# Mutating a nanobody against a Weissella DUF1048 domain-containing protein

Target, the DUF1048 domain-containing protein from Weissella: MNLMNTFTKQLNEKKEYRAMVKRAEKLPADYFHAFKAIQSYAFTMGTIDWHLFDDVIDLLELGAAEQKPVKMIVGDDVAAFVDELIGEDRYDWQAKYRQRLNDYFKNR

Starting nanobody binder, numbered sequentially like the target: DVQLQASGGGSVQAGGSLRLSCVASQNISTNGPSGWYRQVPGSQRERVALIFGKNALYAGSVEGRFTISRDNAKNSIYLQMNNLKPEDSAVYYCRARRFDEYWGQGTQVTVSS

Predicted structure:
């Protein structure tokens, strides 16, 4: 029962992630390229919280709808922009994954 | 759960001002975008103003007239609406996100000509 619930949650999260990526693909080209660059940076920095990407898309969609240049949305220091969105929640995610790893071995 | 309580709506004549408030029932991180959306019956909910970190982004229709701000000590997000126009009439919803998305219940703004 718990394994089936966990499996179902993982499938739902994958569906949500794919929907988010498809949403990003609908952005105008300059905005989509910005999204991809941000996504690459975030993965390189070890980010595992895909909510960051949904937040980025929200901002890019608003900016694109108002025809604001990408630089007006993300600023000159795009890495600082992304780091601000990650914020202190990065620590919380790391703690959760550490606990999940330890719990795996406790339940074996 | 976190609840967001939106308030400050009302009726005002064109050119007037209103200040919307959104108070969270618990402390939430606001590093991710938080903000205000609005909806007229029969239309999709649209983004009005987003605040993230030290930055804000506005819909073009409200830029220069609306100002979003945040007071983390009070767990509150505000929208100062100046020079209101009849087309600003809508139900205004606040939204916050950290891991989960949270929405306020809405506050009606009605601007008469």
């Amino acid at each position: 029962m718990n394994l089936m619930n966990t499996f179902t949650k993982q499938l739902n999260e994958k569906k949500e992630y794919r929907a988010m990526v498809k949403r990003a693909e609908k952005l105008p080209a300059d905005y989509f390229h910005a999204f991809k660059a941000i996504q690459s940076y975030a993965f390189t920095m070890g980010t595992i919280d895909w909510h960051l990407f949904d937040d980025v898309i929200d901002l890019l969609e608003l900016g694109a709808a108002e025809q604001k240049p990408v630089k007006m949305i993300v600023g000159d220091d795009v890495a600082a922009f992304v780091d601000e969105l990650i914020g202190e929640d990065r620590y919380d995610w790391q703690a959760k994954y550490r606990q999940r790893l330890n719990d795996y071995f406790k339940n074996r | 759960d976190v609840q967001l309580q939106a308030s400050g709506g009302g009726s005002v004549q064109a050119g007037g001002s209103l200040r919307l408030s959104c108070v969270a029932s618990q402390n939430i991180s606001t590093n991710g975008p938080s903000g205000w959306y609005r909806q007229v019956p029969g239309s999709q909910r649209e983004r009005v103003a987003l605040i993230f970190g030290k930055n804000a982004l506005y819909a073009g229709s409200v830029e220069g007239r609306f100002t979003i701000s945040r007071d983390n000590a009070k767990n509150s997000i505000y929208l100062q609406m100046n020079n209101l126009k009849p087309e600003d009439s809508a139900v205004y919803y606040c939204r916050a996100r950290r891991f989960d998305e949270y929405w306020g219940q809405g506050t009606q703004v009605t601007v008469s000509s």

All structures and binding outcomes here are computed predictions, not measurements.

## Step 1: Asn31 to Phe, Leu50 to Glu, Leu57 to Ile

With these three mutations in place, the binder is predicted to bind worse than the starting design, which remains the incumbent (the best design so far). Neither can be placed reliably on the target, so contacts offer no explanation.

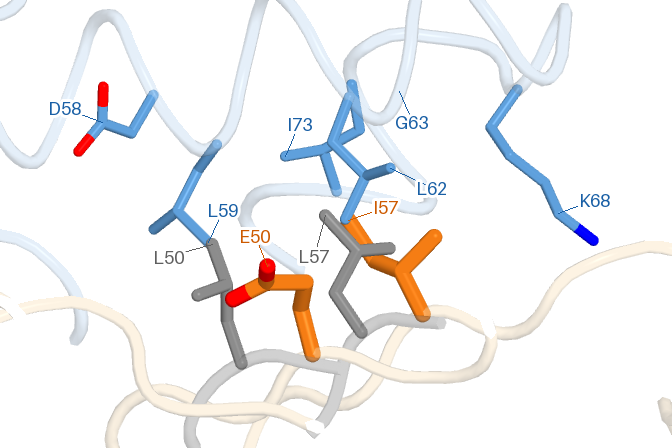
Leu50 to Glu and Leu57 to Ile near target Asp58, Leu59 and Leu62, with old side chains gray, new ones orange and target residues blue. These views use one predicted model apiece and draw its polar contacts as dashes; only those that persist from model to model count as bonds in the text.

## Step 2: Asn55 to Thr

Owing to Asn55 to Thr, the complex is predicted to strengthen. A defined pose emerges, with this CDR2 residue grazing target Met72 and Ile73. Threonine's methyl group may suit these nonpolar neighbors better than an amide, though the contact is light. This design becomes the incumbent.

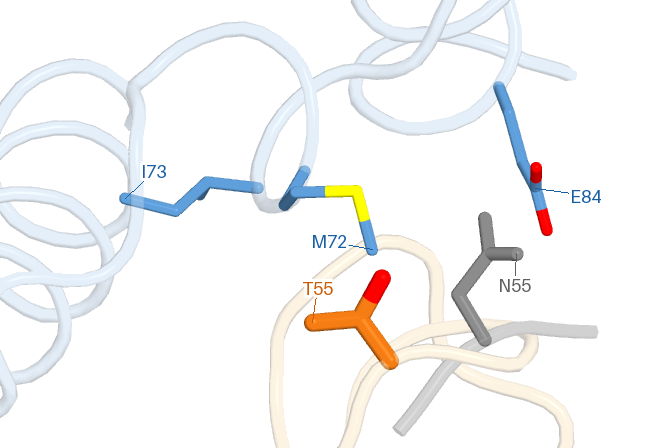
Asn55 to Thr beside target Met72, Ile73 and Glu84.

## Step 3: Thr30 to Ala, Phe52 to Leu

Applied to this binder, the pair is predicted to be highly beneficial for binding. In CDR2, Phe52 lies against target Leu59, Phe81, Glu84 and Leu85. Leucine trades Glu84 for Asp55 and Val56, perhaps fitting between the helices better than a rigid ring.

In CDR1, Thr30 has no lasting contact, whereas the Ala30 backbone hydrogen-bonds to target Glu88. Binder Asn31 also bonds to Glu88, and binder Ser29 to target Asp92. Both mutations carry forward, their contributions unseparated.

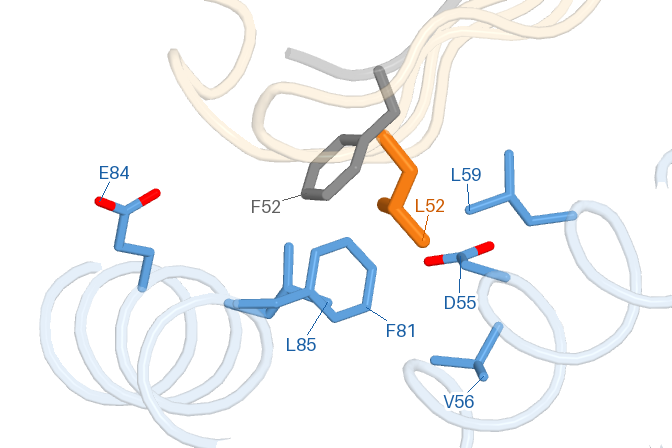
Phe52 to Leu among target Asp55, Val56, Leu59, Phe81 and Leu85.

## Step 4: Leu50 to Met, Leu57 to Thr

These CDR2 mutations send predicted binding sharply down against the incumbent. Leu50 covers target Asp58, Leu59 and Leu62, while methionine exchanges Leu62 for Asp55. Leu57 reaches target Leu59, Leu62 and Ile73, but the smaller, more polar threonine keeps only Leu62. Poorer coverage of this hydrophobic patch is a likely cost, and both leucines stay.

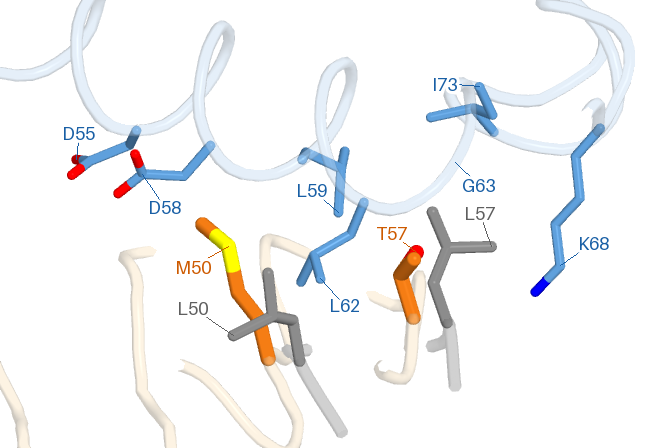
Leu50 to Met and Leu57 to Thr near target Leu59, Leu62 and Ile73.

## Step 5: Ile28 to Leu

With Ile28 to Leu in place, the binder is expected to bind about the same. Neither isomer makes sustained contact with the target from this CDR1 position, which probably explains the indifference. The incumbent stands.

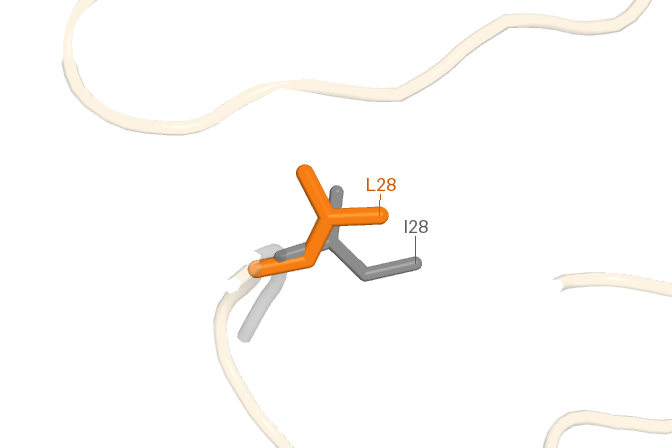
Ile28 to Leu, with no target residue close enough to draw.

## Step 6: Tyr58 to Val

After Tyr58 to Val, the modelled complex holds about as well as before. Both side chains only brush target Leu62 and Glu66, so the ring seems to add little at this edge of CDR2. The incumbent keeps its tyrosine.

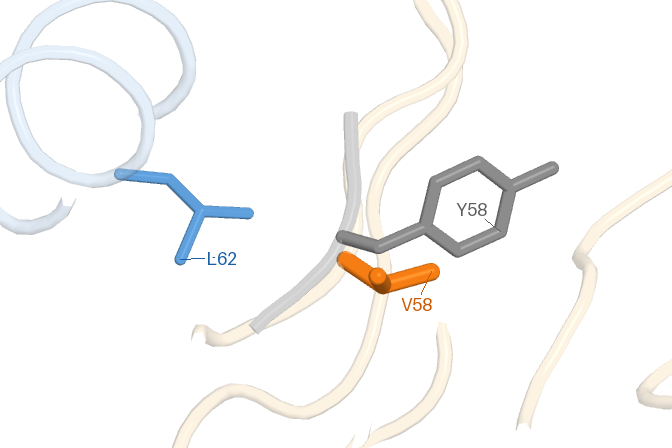
Tyr58 to Val beside target Leu62.

## Step 7: Leu57 to Phe

Applied to this binder, Leu57 to Phe is predicted to be severely detrimental. Leucine nestles against target Leu59, Leu62 and Ile73, but with phenylalanine the pose becomes uncertain. Both residues are hydrophobic, so this single mutation suggests that the site also selects for size and shape. Leu57 stays.

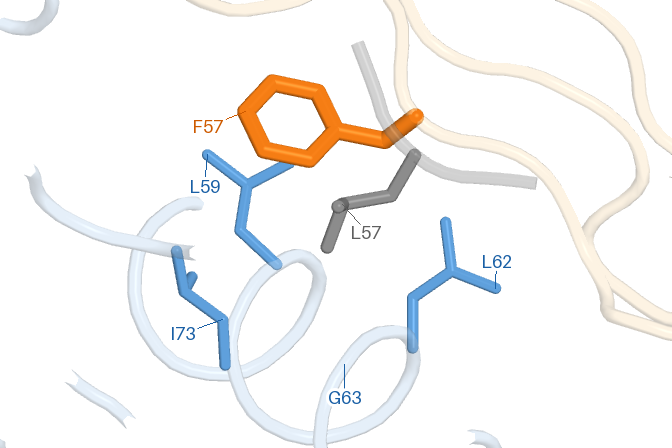
Leu57 to Phe near target Leu59, Leu62, Gly63 and Ile73.

## Step 8: Leu57 to Ile, Phe99 to Trp

This pair lowers predicted binding relative to the incumbent. Ile57 retains leucine's partners and adds target Lys68. In CDR3, Trp99 meets target Asp92, Trp93 and Lys96, just as phenylalanine does. The local contacts therefore do not explain the decline, although binder residues 30 and 31 lose their backbone hydrogen bonds to target Glu88. Neither mutation is kept.

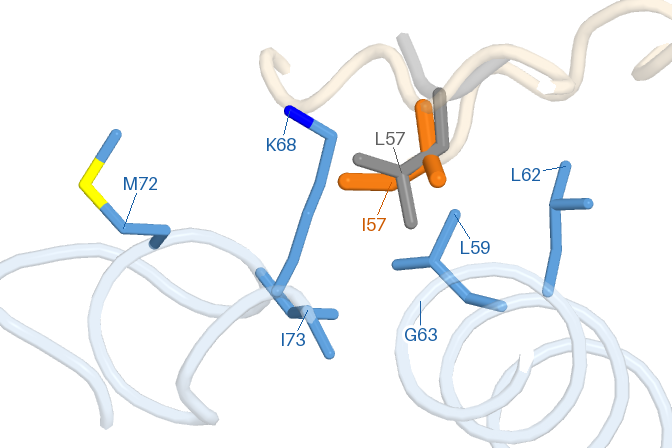
Leu57 to Ile among target Leu59, Leu62, Lys68 and Ile73.

## Step 9: Gly53 to Phe, Arg97 to Lys

With these mutations in place, the binder is predicted to bind far worse. In CDR2, Gly53 only skims target Leu85, whereas phenylalanine rests on Phe81 and Glu84. In CDR3, lysine moves the salt bridge of Arg97 from target Asp55 to Asp54. CDR1 also loses hydrogen bonds to target Glu88. Either the ring's bulk or the displaced charge could be responsible, and the incumbent stands.

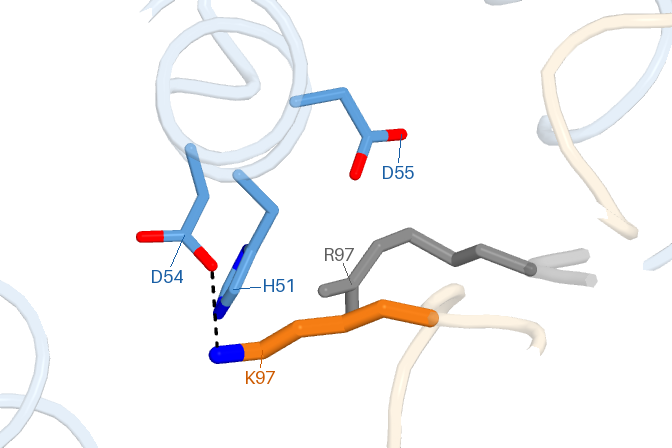
Arg97 to Lys near target His51, Asp54 and Asp55.

## Step 10: Leu52 to Asp, Gly53 to Glu, Arg98 to Lys

Owing to these three mutations, the complex is predicted to weaken greatly, and no reliable pose remains. In the incumbent, Leu52 and Gly53 face a largely hydrophobic target surface around Leu85, and Arg98 pairs with target Asp92. New carboxylates would probably be costly to bury there, especially beside target Asp55 and Glu84. All three are discarded.

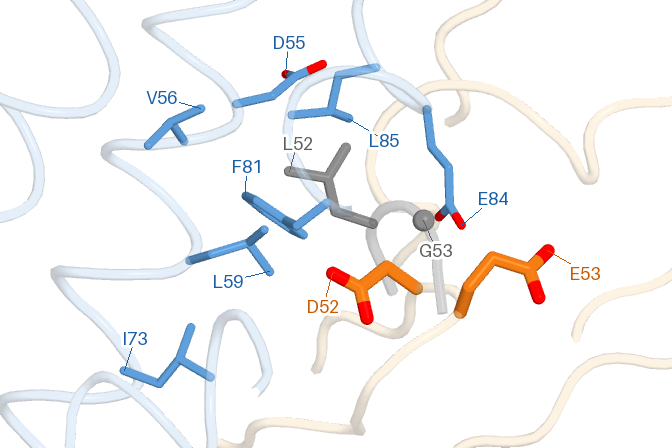
Leu52 to Asp and Gly53 to Glu near target Asp55, Phe81, Glu84 and Leu85.

## Step 11: Phe99 to Gly

Applied to this binder, Phe99 to Gly is predicted to be detrimental. The ring's packing against target Asp92, Trp93 and Lys96 disappears, as does the salt bridge from binder Arg98 to Asp92. Phenylalanine likely supplies contact area and steadies CDR3, whereas glycine leaves the loop more flexible. Phe99 stays.

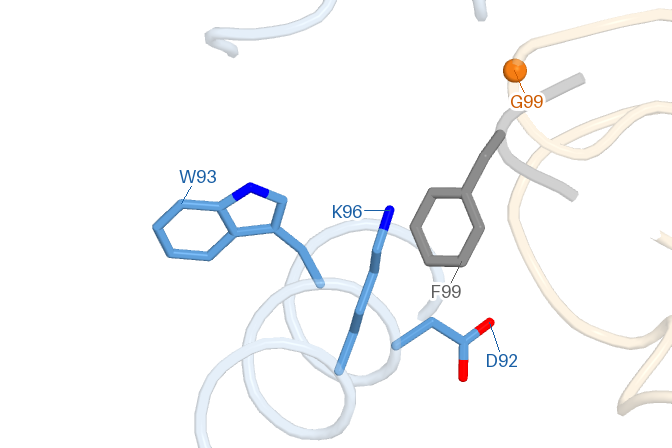
Phe99 to Gly beside target Asp92, Trp93 and Lys96.

## Step 12: Ser29 to His, Pro33 to Lys

These CDR1 mutations put predicted binding far below the incumbent's. Histidine loses serine's hydrogen bond to target Asp92. Lysine keeps proline's contact with target Asp55 and adds a salt bridge to Asp89, but CDR1 hydrogen bonds to target Glu88 vanish, along with the bridge from binder Lys54 to target Glu84. A new charge pair does not guarantee a better interface, and neither mutation is kept.

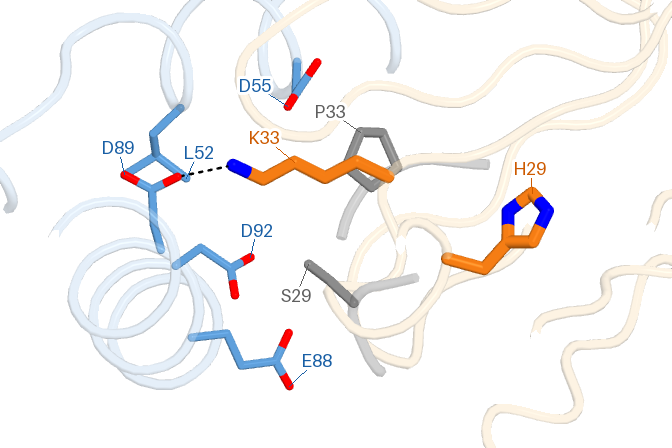
Ser29 to His and Pro33 to Lys near target Asp55, Glu88, Asp89 and Asp92.

## Step 13: Ser29 to Asp, Pro33 to Gly, Gly53 to Leu

With these three mutations in place, the binder is predicted to bind better. Leu53 packs against target Phe81, Glu84 and Leu85, where glycine offers almost nothing. Gly33 has the backbone NH that proline lacks, and a backbone hydrogen bond to target Asp55 replaces proline's packing. Asp29 gives up serine's bond to target Asp92 and merely grazes Tyr91.

Binder Asn31 shifts from target Glu88 to the backbone of Leu85, so the Glu88 bonds appear replaceable. The added packing and new hydrogen bonds may share the credit, and all three mutations enter the incumbent.

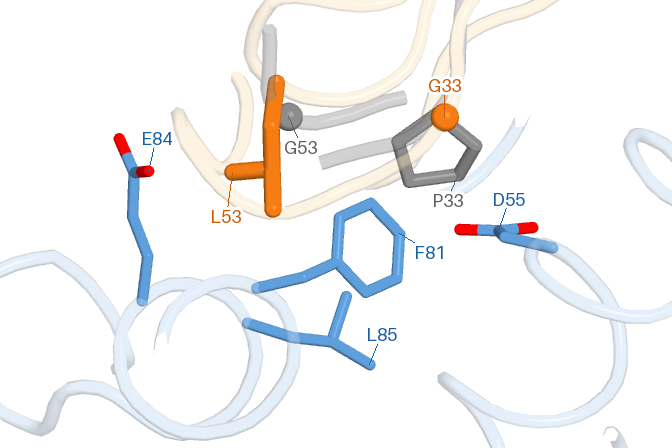
Pro33 to Gly and Gly53 to Leu near target Asp55, Phe81, Glu84 and Leu85.

## Step 14: Asp29 to Tyr, Gly33 to Arg, Arg98 to Tyr

Owing to these mutations, the complex is predicted to weaken sharply. Tyr29 finds no steady partner, while Tyr98 touches target Asp92, which Arg98 no longer holds in the incumbent. Arg33 replaces glycine's backbone bond with salt bridges to target Asp55 and Asp89, yet binder Asn31 loses target Leu85 and binder Leu52 loses target Val56. As with lysine, a long side chain at 33 may displace its neighbors, though neither is tested alone. The incumbent stands.

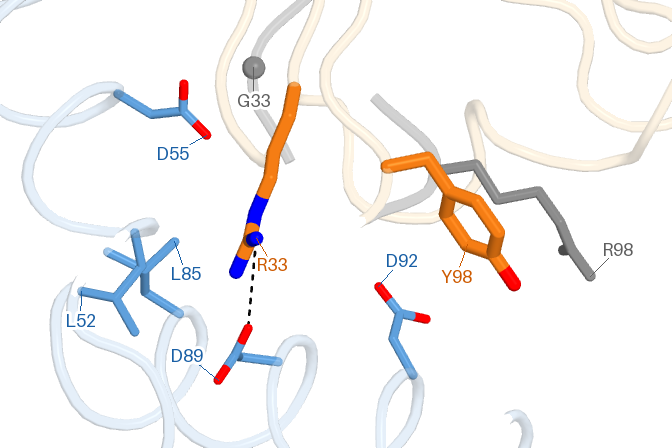
Gly33 to Arg and Arg98 to Tyr near target Asp55, Asp89 and Asp92.

## Step 15: Leu53 to Asp, Arg97 to Trp, Phe99 to Ile

Applied to this binder, the trio is predicted to be very harmful to binding and leaves no dependable pose. It removes leucine's packing around target Phe81, arginine's salt bridge to target Asp55, and the ring that now lies against target His51, Trp93, Lys96 and Tyr97. Any of these losses could matter, and all three mutations are dropped.

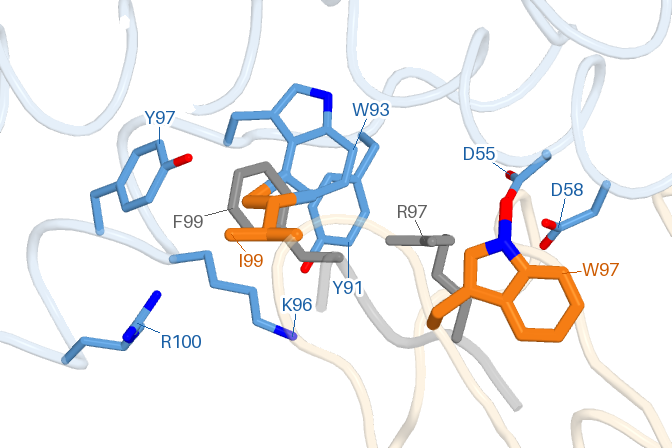
Arg97 to Trp and Phe99 to Ile near target Asp55, Trp93, Lys96 and Tyr97.

## Step 16: Leu53 to Ile, Arg97 to Leu

This pair brings predicted binding down against the incumbent. Ile53 keeps leucine's partners, but Leu97 leaves target His51 and Asp55 for Asp58 and cannot form a salt bridge. Binder Arg95 also loses its bridge to Asp55, although binder Arg98 picks up that residue and target Asp49. The disturbed charge network is the likelier cause, without being isolated. Neither mutation is kept.

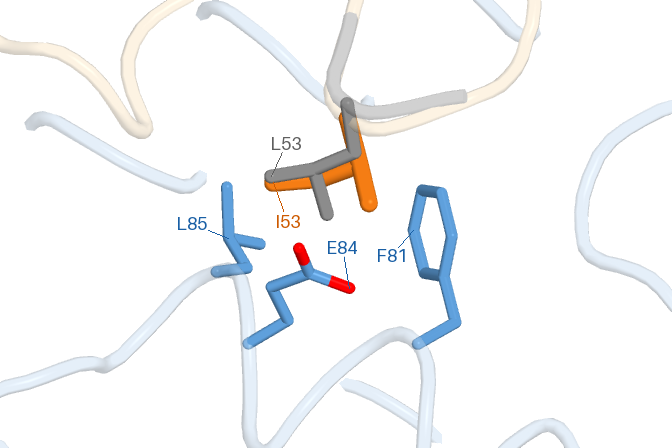
Leu53 to Ile beside target Phe81, Glu84 and Leu85.

## The final design and what the target favors

The best design comes from step 13, with a confident modelled interface and far better predicted binding than the start. It carries Ser29 to Asp, Thr30 to Ala, Pro33 to Gly, Phe52 to Leu, Gly53 to Leu and Asn55 to Thr.

Final sequence: DVQLQASGGGSVQAGGSLRLSCVASQNIDANGGSGWYRQVPGSQRERVALILLKTALYAGSVEGRFTISRDNAKNSIYLQMNNLKPEDSAVYYCRARRFDEYWGQGTQVTVSS

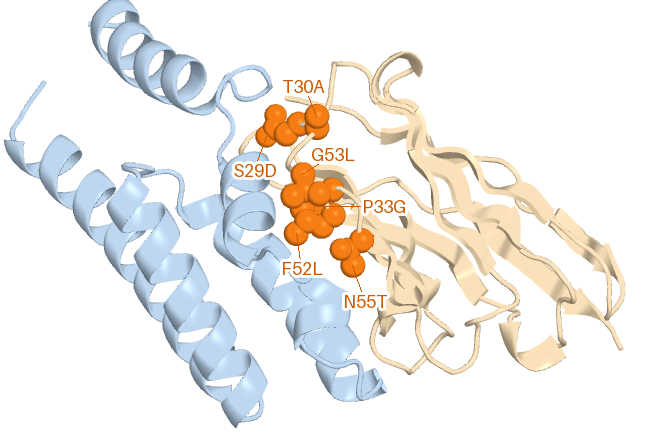
The final complex, target pale blue and binder pale orange, with side chains that differ from the start as orange spheres.

The predictions favor medium-sized aliphatic side chains in CDR2. Binder leucines 50, 52, 53 and 57, helped by Thr55, cover the target's hydrophobic surface of Val56, Leu59, Leu62, Ile73, Phe81 and Leu85. In CDR3, they favor phenylalanine at 99, against target His51, Trp93, Lys96 and Tyr97.

Beside this packing, the target's acidic residues take arginines: binder Arg95 and Arg97 bridge to Asp55, Arg95 also to Asp58, and framework Arg47 to Asp58 and Glu61. Every design replacing Arg97 is predicted to be worse, though each has other mutations too. In CDR1, Gly33 and Asn31 supply hydrogen bonds to target Asp55 and Leu85, while binder positions 28 and 58 tolerate the substitutions tried.

The predictions argue most directly against phenylalanine at binder position 57 and glycine at 99. Less certainly, because the evidence comes from combined mutations, they disfavor acids at 50, 52 and 53 and long basic side chains at 33.